The target is a putative redox protein, a regulator of disulfide bond formation, from Desulfomonile tiedjei.

Target sequence: MDKAGLTALKPKRVIDARWTPCPGPLLEAKDGIGHLKEGDVLEIRSHDPGAPGDISAWARKTGHEFLGFITSQGCDRIFIRKKNHL

Starting nanobody, numbered sequentially along the chain: QVQLQESGGGTVQPGGSLKLSCSAAPEISSNIARAGWFRQAPGQEREFVAGIHVKLDFIYYADSVKGRFTISRDNAMNAVYLQMNSVKAEDTAVYYCAARVRLPGDESGVSPPYWGQGTQVTVSS

The two are predicted to dock like this:
Amino acid sequence: MDKAGLTALKPKRVIDARWTPCPGPLLEAKDGIGHLKEGDVLEIRSHDPGAPGDISAWARKTGHEFLGFITSQGCDRIFIRKKNHL
Amino acid sequence: QVQLQESGGGTVQPGGSLKLSCSAAPEISSNIARAGWFRQAPGQEREFVAGIHVKLDFIYYADSVKGRFTISRDNAMNAVYLQMNSVKAEDTAVYYCAARVRLPGDESGVSPPYWGQGTQVTVSS
């Protein structure tokens, strides 16, 4: 998804994970996604440059959709769509 | 009001040990969802030391302290500890306890971090 598409997203939940490095942001994604319904978007905010890669790999392994991330002034806004696995 | 209180700071020789404690005020101790230790040396930005994700029961460390420091907690998250072993001069800093709480009526929501006042640890030869 391009930057314009990401900017237009309306996340159901936004979690500020900037206070800790990896794996903190990934842990927030794991916890937060469990409370969402299929199609809901989760946004994770992180300063750790490893977080988009960690979350992307995790989303692929678990069947959630990694939509992408936006980087501005050292802060990443990372977007995941909840997918139902049943 | 004081939400988090650090204690146990002091002066320690290189190679020595020190245990820090962080106690949470009763109104937040039953709602702690995340906890951690951070440190700040003069002229430096505050850096992460160790953290706990309570629900996922996951503990993690900064690379600079792995194998030397251990974070732990009591069963009710009334207190969080940092055991500092094999300390080095570079560990000299003010150490801060931090915690985030579950938001009322929002199972997946967490507060911004509460911060303690800090406790000084000085490693001197």
């Amino acid at each position: 998804m391009d930057k314009a598409g990401l900017t237009a997203l309306k996340p159901k939940r936004v979690i500020d994970a900037r206070w800790t490095p990896c794996p903190g942001p990934l842990l927030e994604a794991k916890d937060g996604i469990g409370h969402l319904k299929e199609g809901d978007v989760l946004e994770i905010r992180s300063h750790d440059p490893g977080a988009p890669g960690d979350i992307s790999a995790w989303a692929r392994k678990t069947g959630h959709e990694f939509l992408g991330f936006i980087t501005s002034q050292g802060c990443d806004r990372i977007f995941i769509r909840k997918k139902n696995h049943l | 009001q004081v939400q988090l209180q650090e204690s146990g700071g002091g002066t320690v020789q290189p190679g020595g040990s020190l245990k820090l404690s962080c106690s949470a005020a009763p109104e937040i101790s039953s709602n702690i969802a995340r906890a951690g230790w951070f440190r700040q040396a003069p002229g430096q930005e505050r850096e992460f030391v160790a953290g706990i994700h309570v629900k996922l029961d996951f503990i993690y460390y900064a690379d600079s302290v792995k194998g030397r420091f251990t974070i732990s907690r009591d069963n009710a998250m009334n207190a969080v500890y940092l055991q500092m072993n094999s300390v080095k001069a570079e560990d000299t800093a003010v150490y801060y306890c931090a915690a985030r709480v579950r938001l009322p009526g929002d199972e997946s929501g967490v507060s911004p971090p509460y911060w303690g006042q800090g406790t000084q640890v000085t490693v001197s030869s």

All structures and outcomes here are computed predictions that only experiments could confirm.

## Step 1: G109N and P113Y

With G109N and P113Y, both in CDR3, the design comes out far behind the starting baseline in the prediction. The binder's Gly109 originally just grazes target Arg13, and its Pro113 rests against target Trp19. The variant has no reliable pose. Both substitutions add bulk and change the loop's backbone preferences, so either could be responsible.

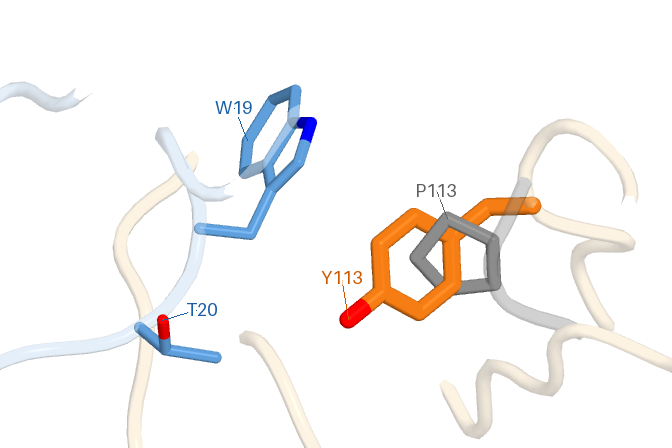
P113Y near target Trp19 and Thr20, with the old side chain in gray, the new one in orange and target residues in blue. These views use one predicted model apiece and draw its polar contacts as dashes; the text follows the consensus of the predictions, so the two can differ.

## Step 2: L56M and F58K

The CDR2 pair L56M and F58K falls far behind in the prediction. In the baseline, binder Leu56 and Phe58 both cover Leu27 on the target's helix, and Phe58 also reaches target Pro23. No dependable complex is modelled for the variant. A charged lysine is plausibly a poor partner for this nonpolar patch, although the methionine may contribute.

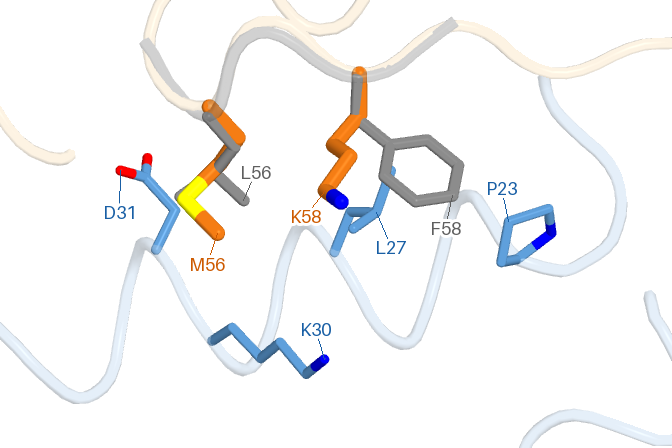
L56M and F58K beside target Pro23, Leu27, Lys30 and Asp31.

## Step 3: L56I and Y60L

Combining L56I with Y60L also leaves the design far behind. Binder Tyr60, in CDR2, normally lies across target Thr20, Pro21's neighbours Pro23 and Gly24, and Leu27, which binder Leu56 also touches. Both replacements are hydrophobic, yet the model cannot place the variant with confidence. This suggests that shape matters, and that leucine may not cover the surface as a flat ring does.

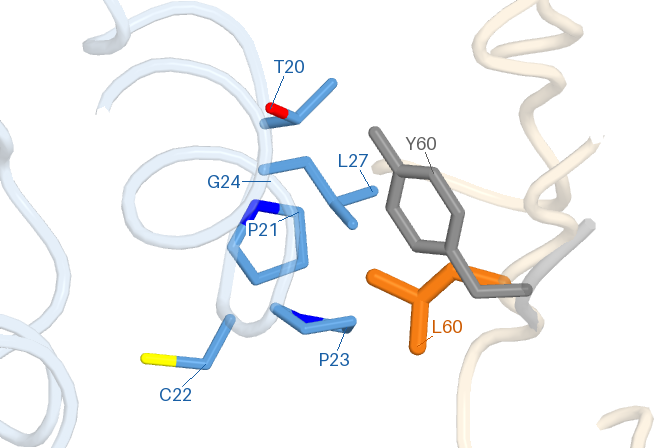
Y60L, laid onto the earlier design's pose, with target Thr20 through Gly24 and Leu27.

## Step 4: R34S and L56F

R34S in CDR1, together with L56F, comes out ahead in the prediction and becomes the baseline. Binder Arg34 formed salt bridges with target Glu28 and Asp31. Serine gives these up but hydrogen-bonds to Glu28 and stays against target Trp19. Binder Phe56 extends the old Leu27 contact along the target helix to Lys30 and Asp31.

Elsewhere, binder Arg100 gains packing against target Ile15 and Glu28, while binder Lys55 loses its bonds to target Asp31 and His35. The smaller serine may make room for Arg100, and the phenyl ring may cover the helix better, but their effects cannot be separated.

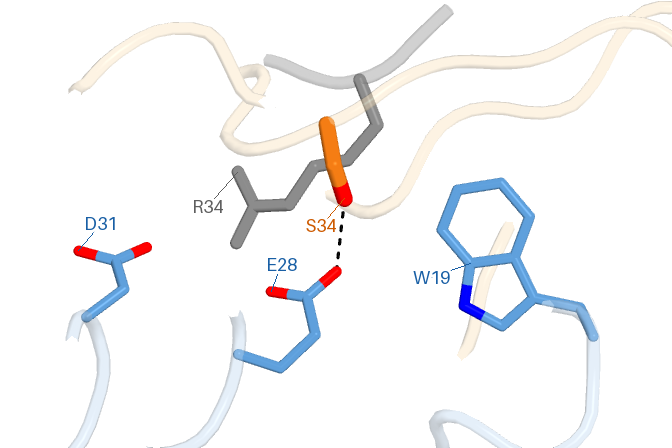
R34S with target Trp19, Glu28 and Asp31.

## Step 5: R100A and E107R

The prediction puts R100A with E107R about level with the baseline, which stays in place. Binder Arg100 packs against target Ile15, Trp19 and Glu28 and forms salt bridges with Glu28 and Asp31; alanine keeps only the Trp19 contact. Binder position 107 trades a backbone hydrogen bond to target Arg13 for a glancing contact with His35. New bonds from binder His53 and Lys55 to target Asp31 may offset these losses.

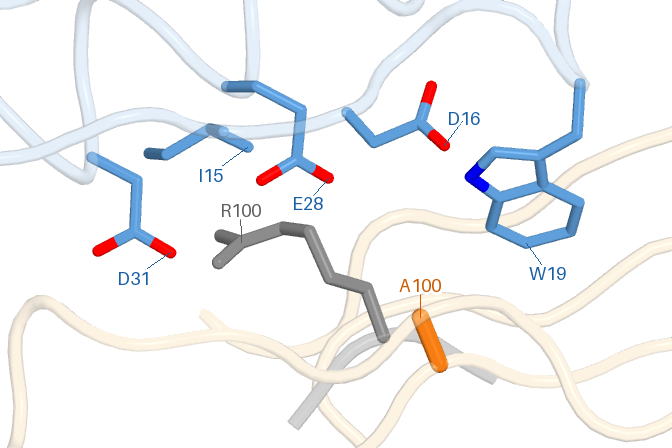
R100A with target Ile15, Asp16, Trp19, Glu28 and Asp31.

## Step 6: Y60N and P112R

Y60N and P112R put the design far behind in the prediction. Binder Tyr60 sits on target Pro21, Pro23 and Gly24 in the baseline, whereas binder Pro112 hardly meets target Asp16. The variant yields no trustworthy pose. As in step 3, loss of the aromatic ring is a likely cause, though removing a proline could also loosen CDR3.

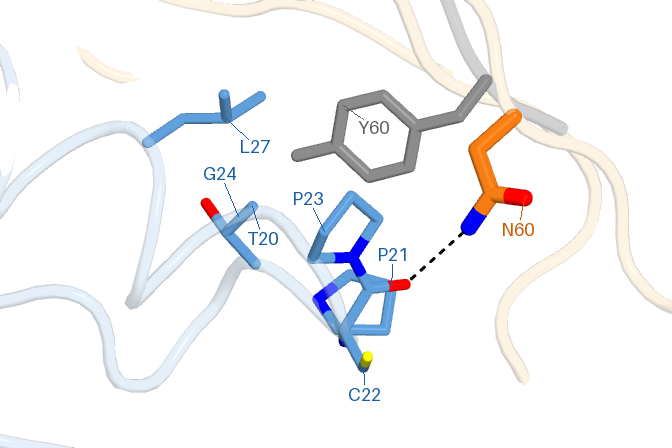
Y60N with target Thr20 through Gly24 and Leu27.

## Step 7: R102Q and P113W

A design carrying R102Q and P113W finishes roughly even with the baseline and is not kept. At binder position 102, the salt bridge to target Asp31 becomes a hydrogen bond, with added packing on His35. Binder Trp113 stays against target Trp19 and hydrogen-bonds to the backbone of Asp16, while binder Ser34 and Ala98 lose touch with Trp19. The exchanges appear to balance, and a large side chain can evidently fit at 113.

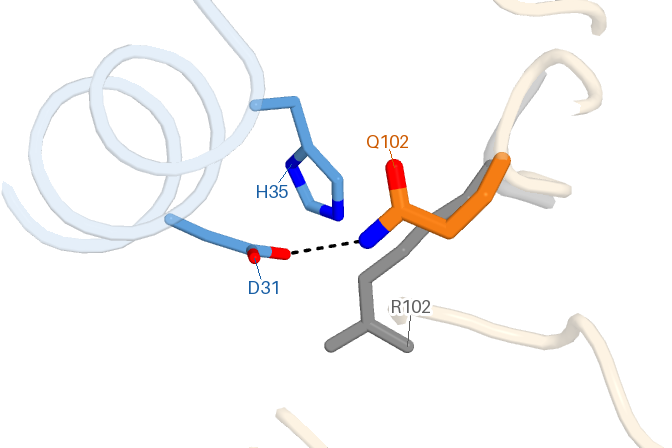
R102Q with target Asp31 and His35.

## Step 8: R100W and G105A

R100W paired with G105A lands far behind in the prediction. The baseline has binder Arg100 against target Trp19 and the acidic side of the helix, and the backbone of binder Gly105 bonded to target Arg13. No convincing pose emerges for the variant. Since alanine was tolerated at 100, crowding by tryptophan or strain at 105 is a likelier cause than lost charge.

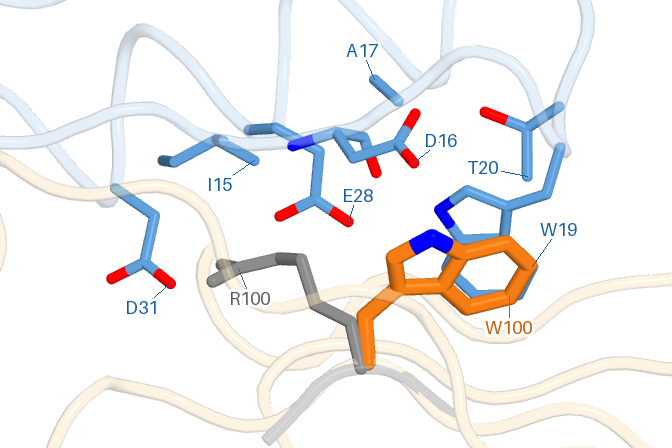
R100W, laid onto the earlier design's pose, with target Ile15, Asp16, Trp19, Glu28 and Asp31.

## Step 9: F58Y and S108Y

F58Y and S108Y produce a near tie, so the baseline stands. Binder Tyr58 covers target Pro23 and Leu27 as phenylalanine did, consistent with a ring suiting that patch. Binder Tyr108 meets target Lys12 as serine did. Binder His53 gains a hydrogen bond to target Asp31, but the backbone bonds from binder Asp106 and Gly109 to target Lys12 disappear.

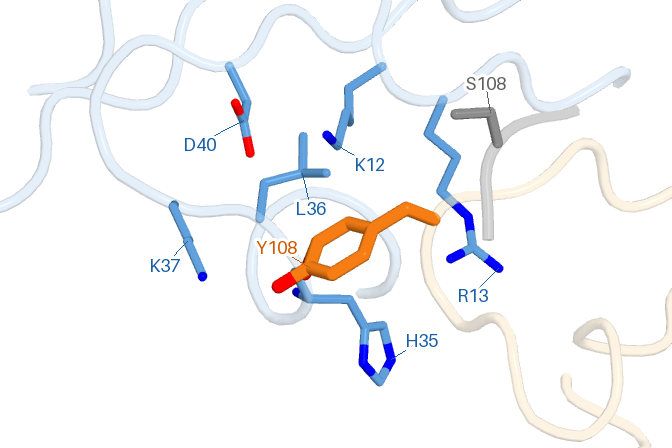
S108Y, with the old binder laid onto the new pose, near target Lys12, Arg13, His35 and Lys37.

## Step 10: S108P and V110F

With S108P and V110F, the design comes out ahead in the prediction, and both substitutions enter the baseline. Binder Pro108 keeps the contact with target Lys12. Binder Val110 reached only target Val14, whereas phenylalanine spans Val14, Asp16 and Arg45 on the target's strands. The broader packing is a plausible source of the gain, and proline may also steady the loop, but neither is tested alone.

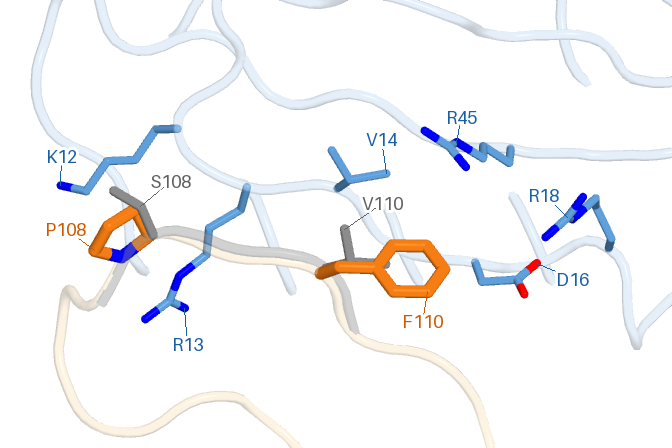
V110F and S108P with target Lys12, Val14, Asp16 and Arg45.

## Step 11: S34V and P108E

Adding S34V and P108E sends the design far behind the new baseline. Binder Val34 still touches target Trp19 but has no hydroxyl for target Glu28, and binder His53 also loses its bond to Glu28. Binder Glu108 adds a salt bridge and a backbone hydrogen bond to target Lys12, while the salt bridge from binder Asp106 to target Lys37 disappears. The new pairing apparently does not repay these losses.

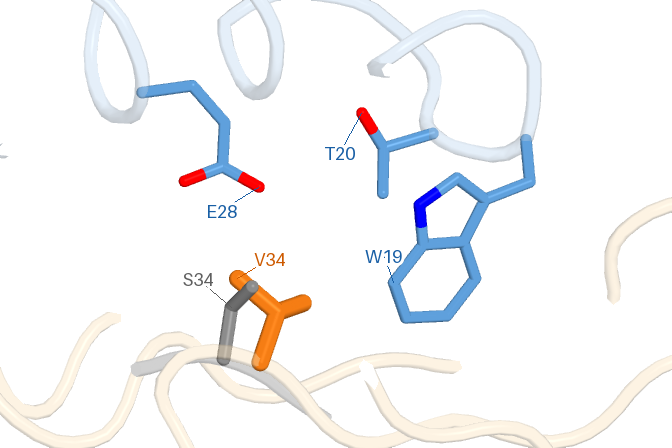
S34V with target Trp19, Thr20 and Glu28.

## Step 12: S111D and P113I

In the prediction, S111D with P113I trails the baseline by a wide margin. Binder Ser111 makes backbone-to-backbone hydrogen bonds with target Val14 and Asp16, much like a strand joining a sheet. Aspartate keeps the Val14 bond and gains a salt bridge to target Arg13, but loses the Asp16 bond. Binder Ile113 touches target Asp16 and Trp19 as proline did. Weakened strand pairing may explain the drop, though isoleucine could also alter the loop.

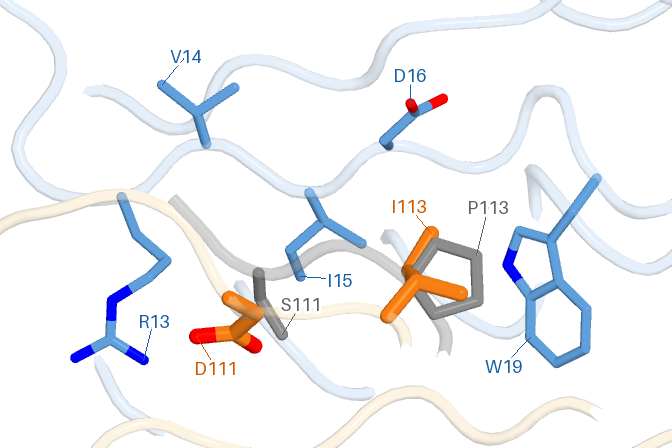
S111D and P113I with target Arg13 through Asp16 and Trp19.

## Step 13: S34D and P113I

S34D, again with P113I, comes out far behind. The pose becomes too uncertain to assign contacts to either residue. Aspartate would put a negative charge where binder Ser34 bonds to target Glu28, so repulsion is a reasonable inference. However, P113I, beside target Asp16 and Trp19, also appears in the previous setback and may share the blame.

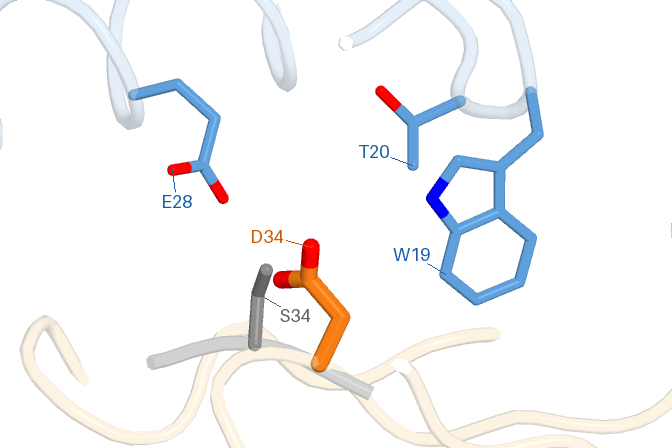
S34D with target Trp19, Thr20 and Glu28.

## Step 14: A99S and D106V

The prediction places A99S with D106V behind the baseline. Binder position 99 only brushes target Trp19 with either residue. Binder Asp106 had a salt bridge to target Lys37 and a backbone bond to Lys12, whereas valine makes no lasting contact. Binder Leu103 and Pro104 also lose their contacts with target Arg13, suggesting that the aspartate helps hold this stretch of CDR3 against the basic surface.

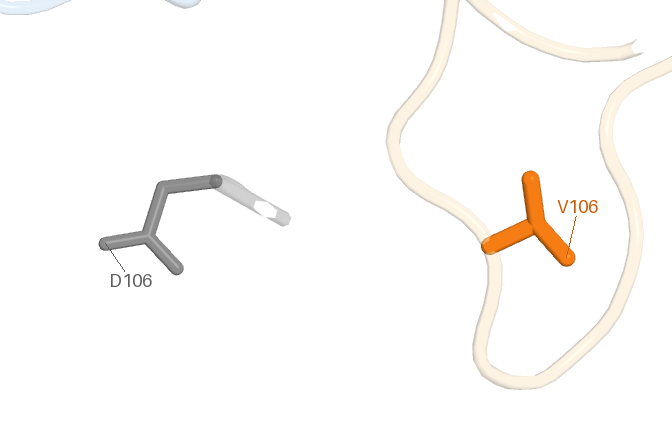
D106V, with the old binder laid onto the new pose and no target residue close enough to be drawn.

## Step 15: G109P and P113H

G109P and P113H together fall far behind in the prediction. The backbone of binder Gly109 bonds to target Lys12 and Val14; proline, which lacks an amide hydrogen, keeps only the Val14 bond. Binder residues 103 to 105 also let go of target Arg13. Binder His113 retains the packing on target Trp19 and hydrogen-bonds to Asp16, so disrupted pairing at 109 seems the likelier cause.

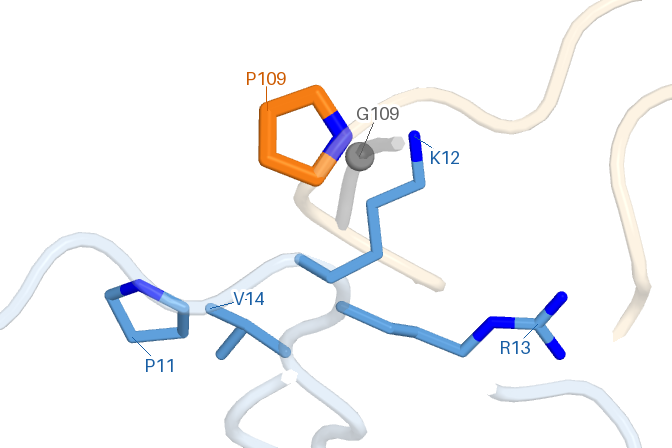
G109P with target Pro11 through Val14.

## Step 16: G105Q and S111K

With G105Q and S111K, the design comes out behind. Binder Gln105 loses glycine's backbone bond to target Arg13 and only skims Arg13 and His35. Binder Lys111 keeps neither of serine's backbone bonds to target Val14 and Asp16. Bonds to target Lys12 and Lys37 go too, suggesting that the longer side chains shift the loop away from the strand.

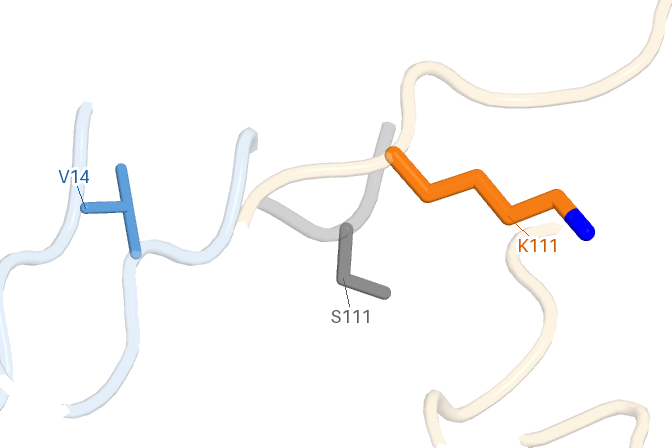
S111K with target Val14.

## Step 17: S34G and P108I

The variant with S34G and P108I ends far behind in the prediction. Binder Gly34 has no bond to target Glu28 and scarcely reaches Trp19, while binder Ile108 still packs on target Lys12. As in step 11, binder His53 loses target Glu28 and binder Asp106 loses target Lys37. Both steps change positions 34 and 108 together, so either may account for the decline.

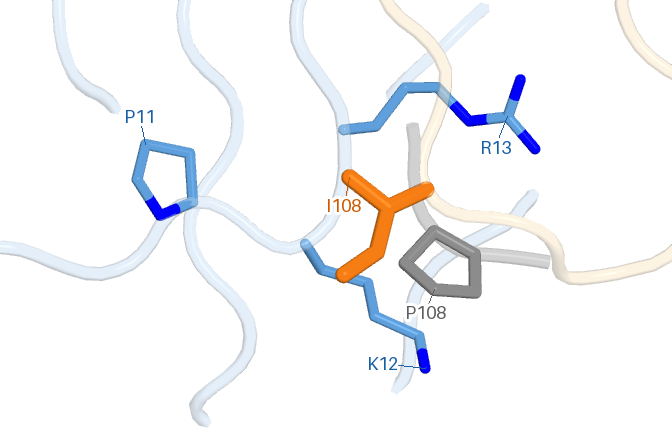
P108I with target Pro11, Lys12 and Arg13.

## What the predictions favor

The best design is the baseline from step 10, which carries R34S, L56F, S108P and V110F. It comes out ahead of the starting nanobody, and its interface is predicted with confidence.

Final sequence: QVQLQESGGGTVQPGGSLKLSCSAAPEISSNIASAGWFRQAPGQEREFVAGIHVKFDFIYYADSVKGRFTISRDNAMNAVYLQMNSVKAEDTAVYYCAARVRLPGDEPGFSPPYWGQGTQVTVSS

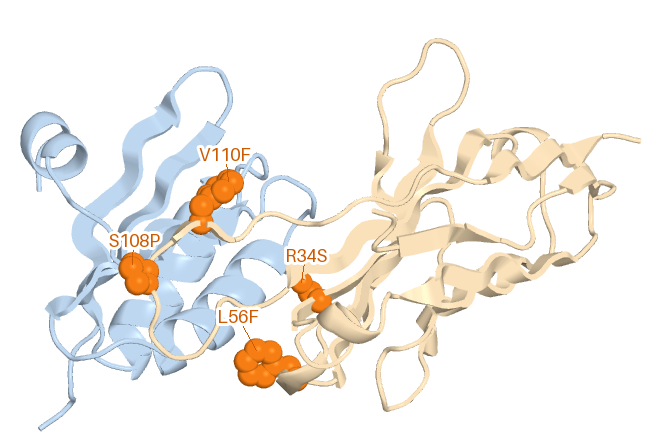
The final complex, with the target in pale blue, the binder in pale orange and side chains that differ from the start as orange spheres.

Because substitutions come in pairs, preferences at single positions remain inferences. The predictions favor aromatic rings at binder positions 56, 58 and 60, covering the target from Pro21 to Asp31, with either phenylalanine or tyrosine at 58. Target Trp19 is surrounded by binder Ser34, Phe38, Ala98, Arg100, Pro113 and Trp115. At 34, the favored residue is serine, which is small and can hydrogen-bond to target Glu28. Binder Arg100 and Arg102 complement the acidic helix, although each can be replaced at little predicted cost in the pairs tried.

Along the target strand from Lys12 to Asp16, the predictions favor a CDR3 that keeps its backbone hydrogen bonds, with small residues at 105, 109 and 111. They also favor aspartate at 106 facing target Lys37, and proline at 108 together with phenylalanine at 110. The changes to avoid are removing the CDR2 rings, placing an acid at 34 or tryptophan at 100, and gaining a salt bridge at the expense of existing hydrogen bonds.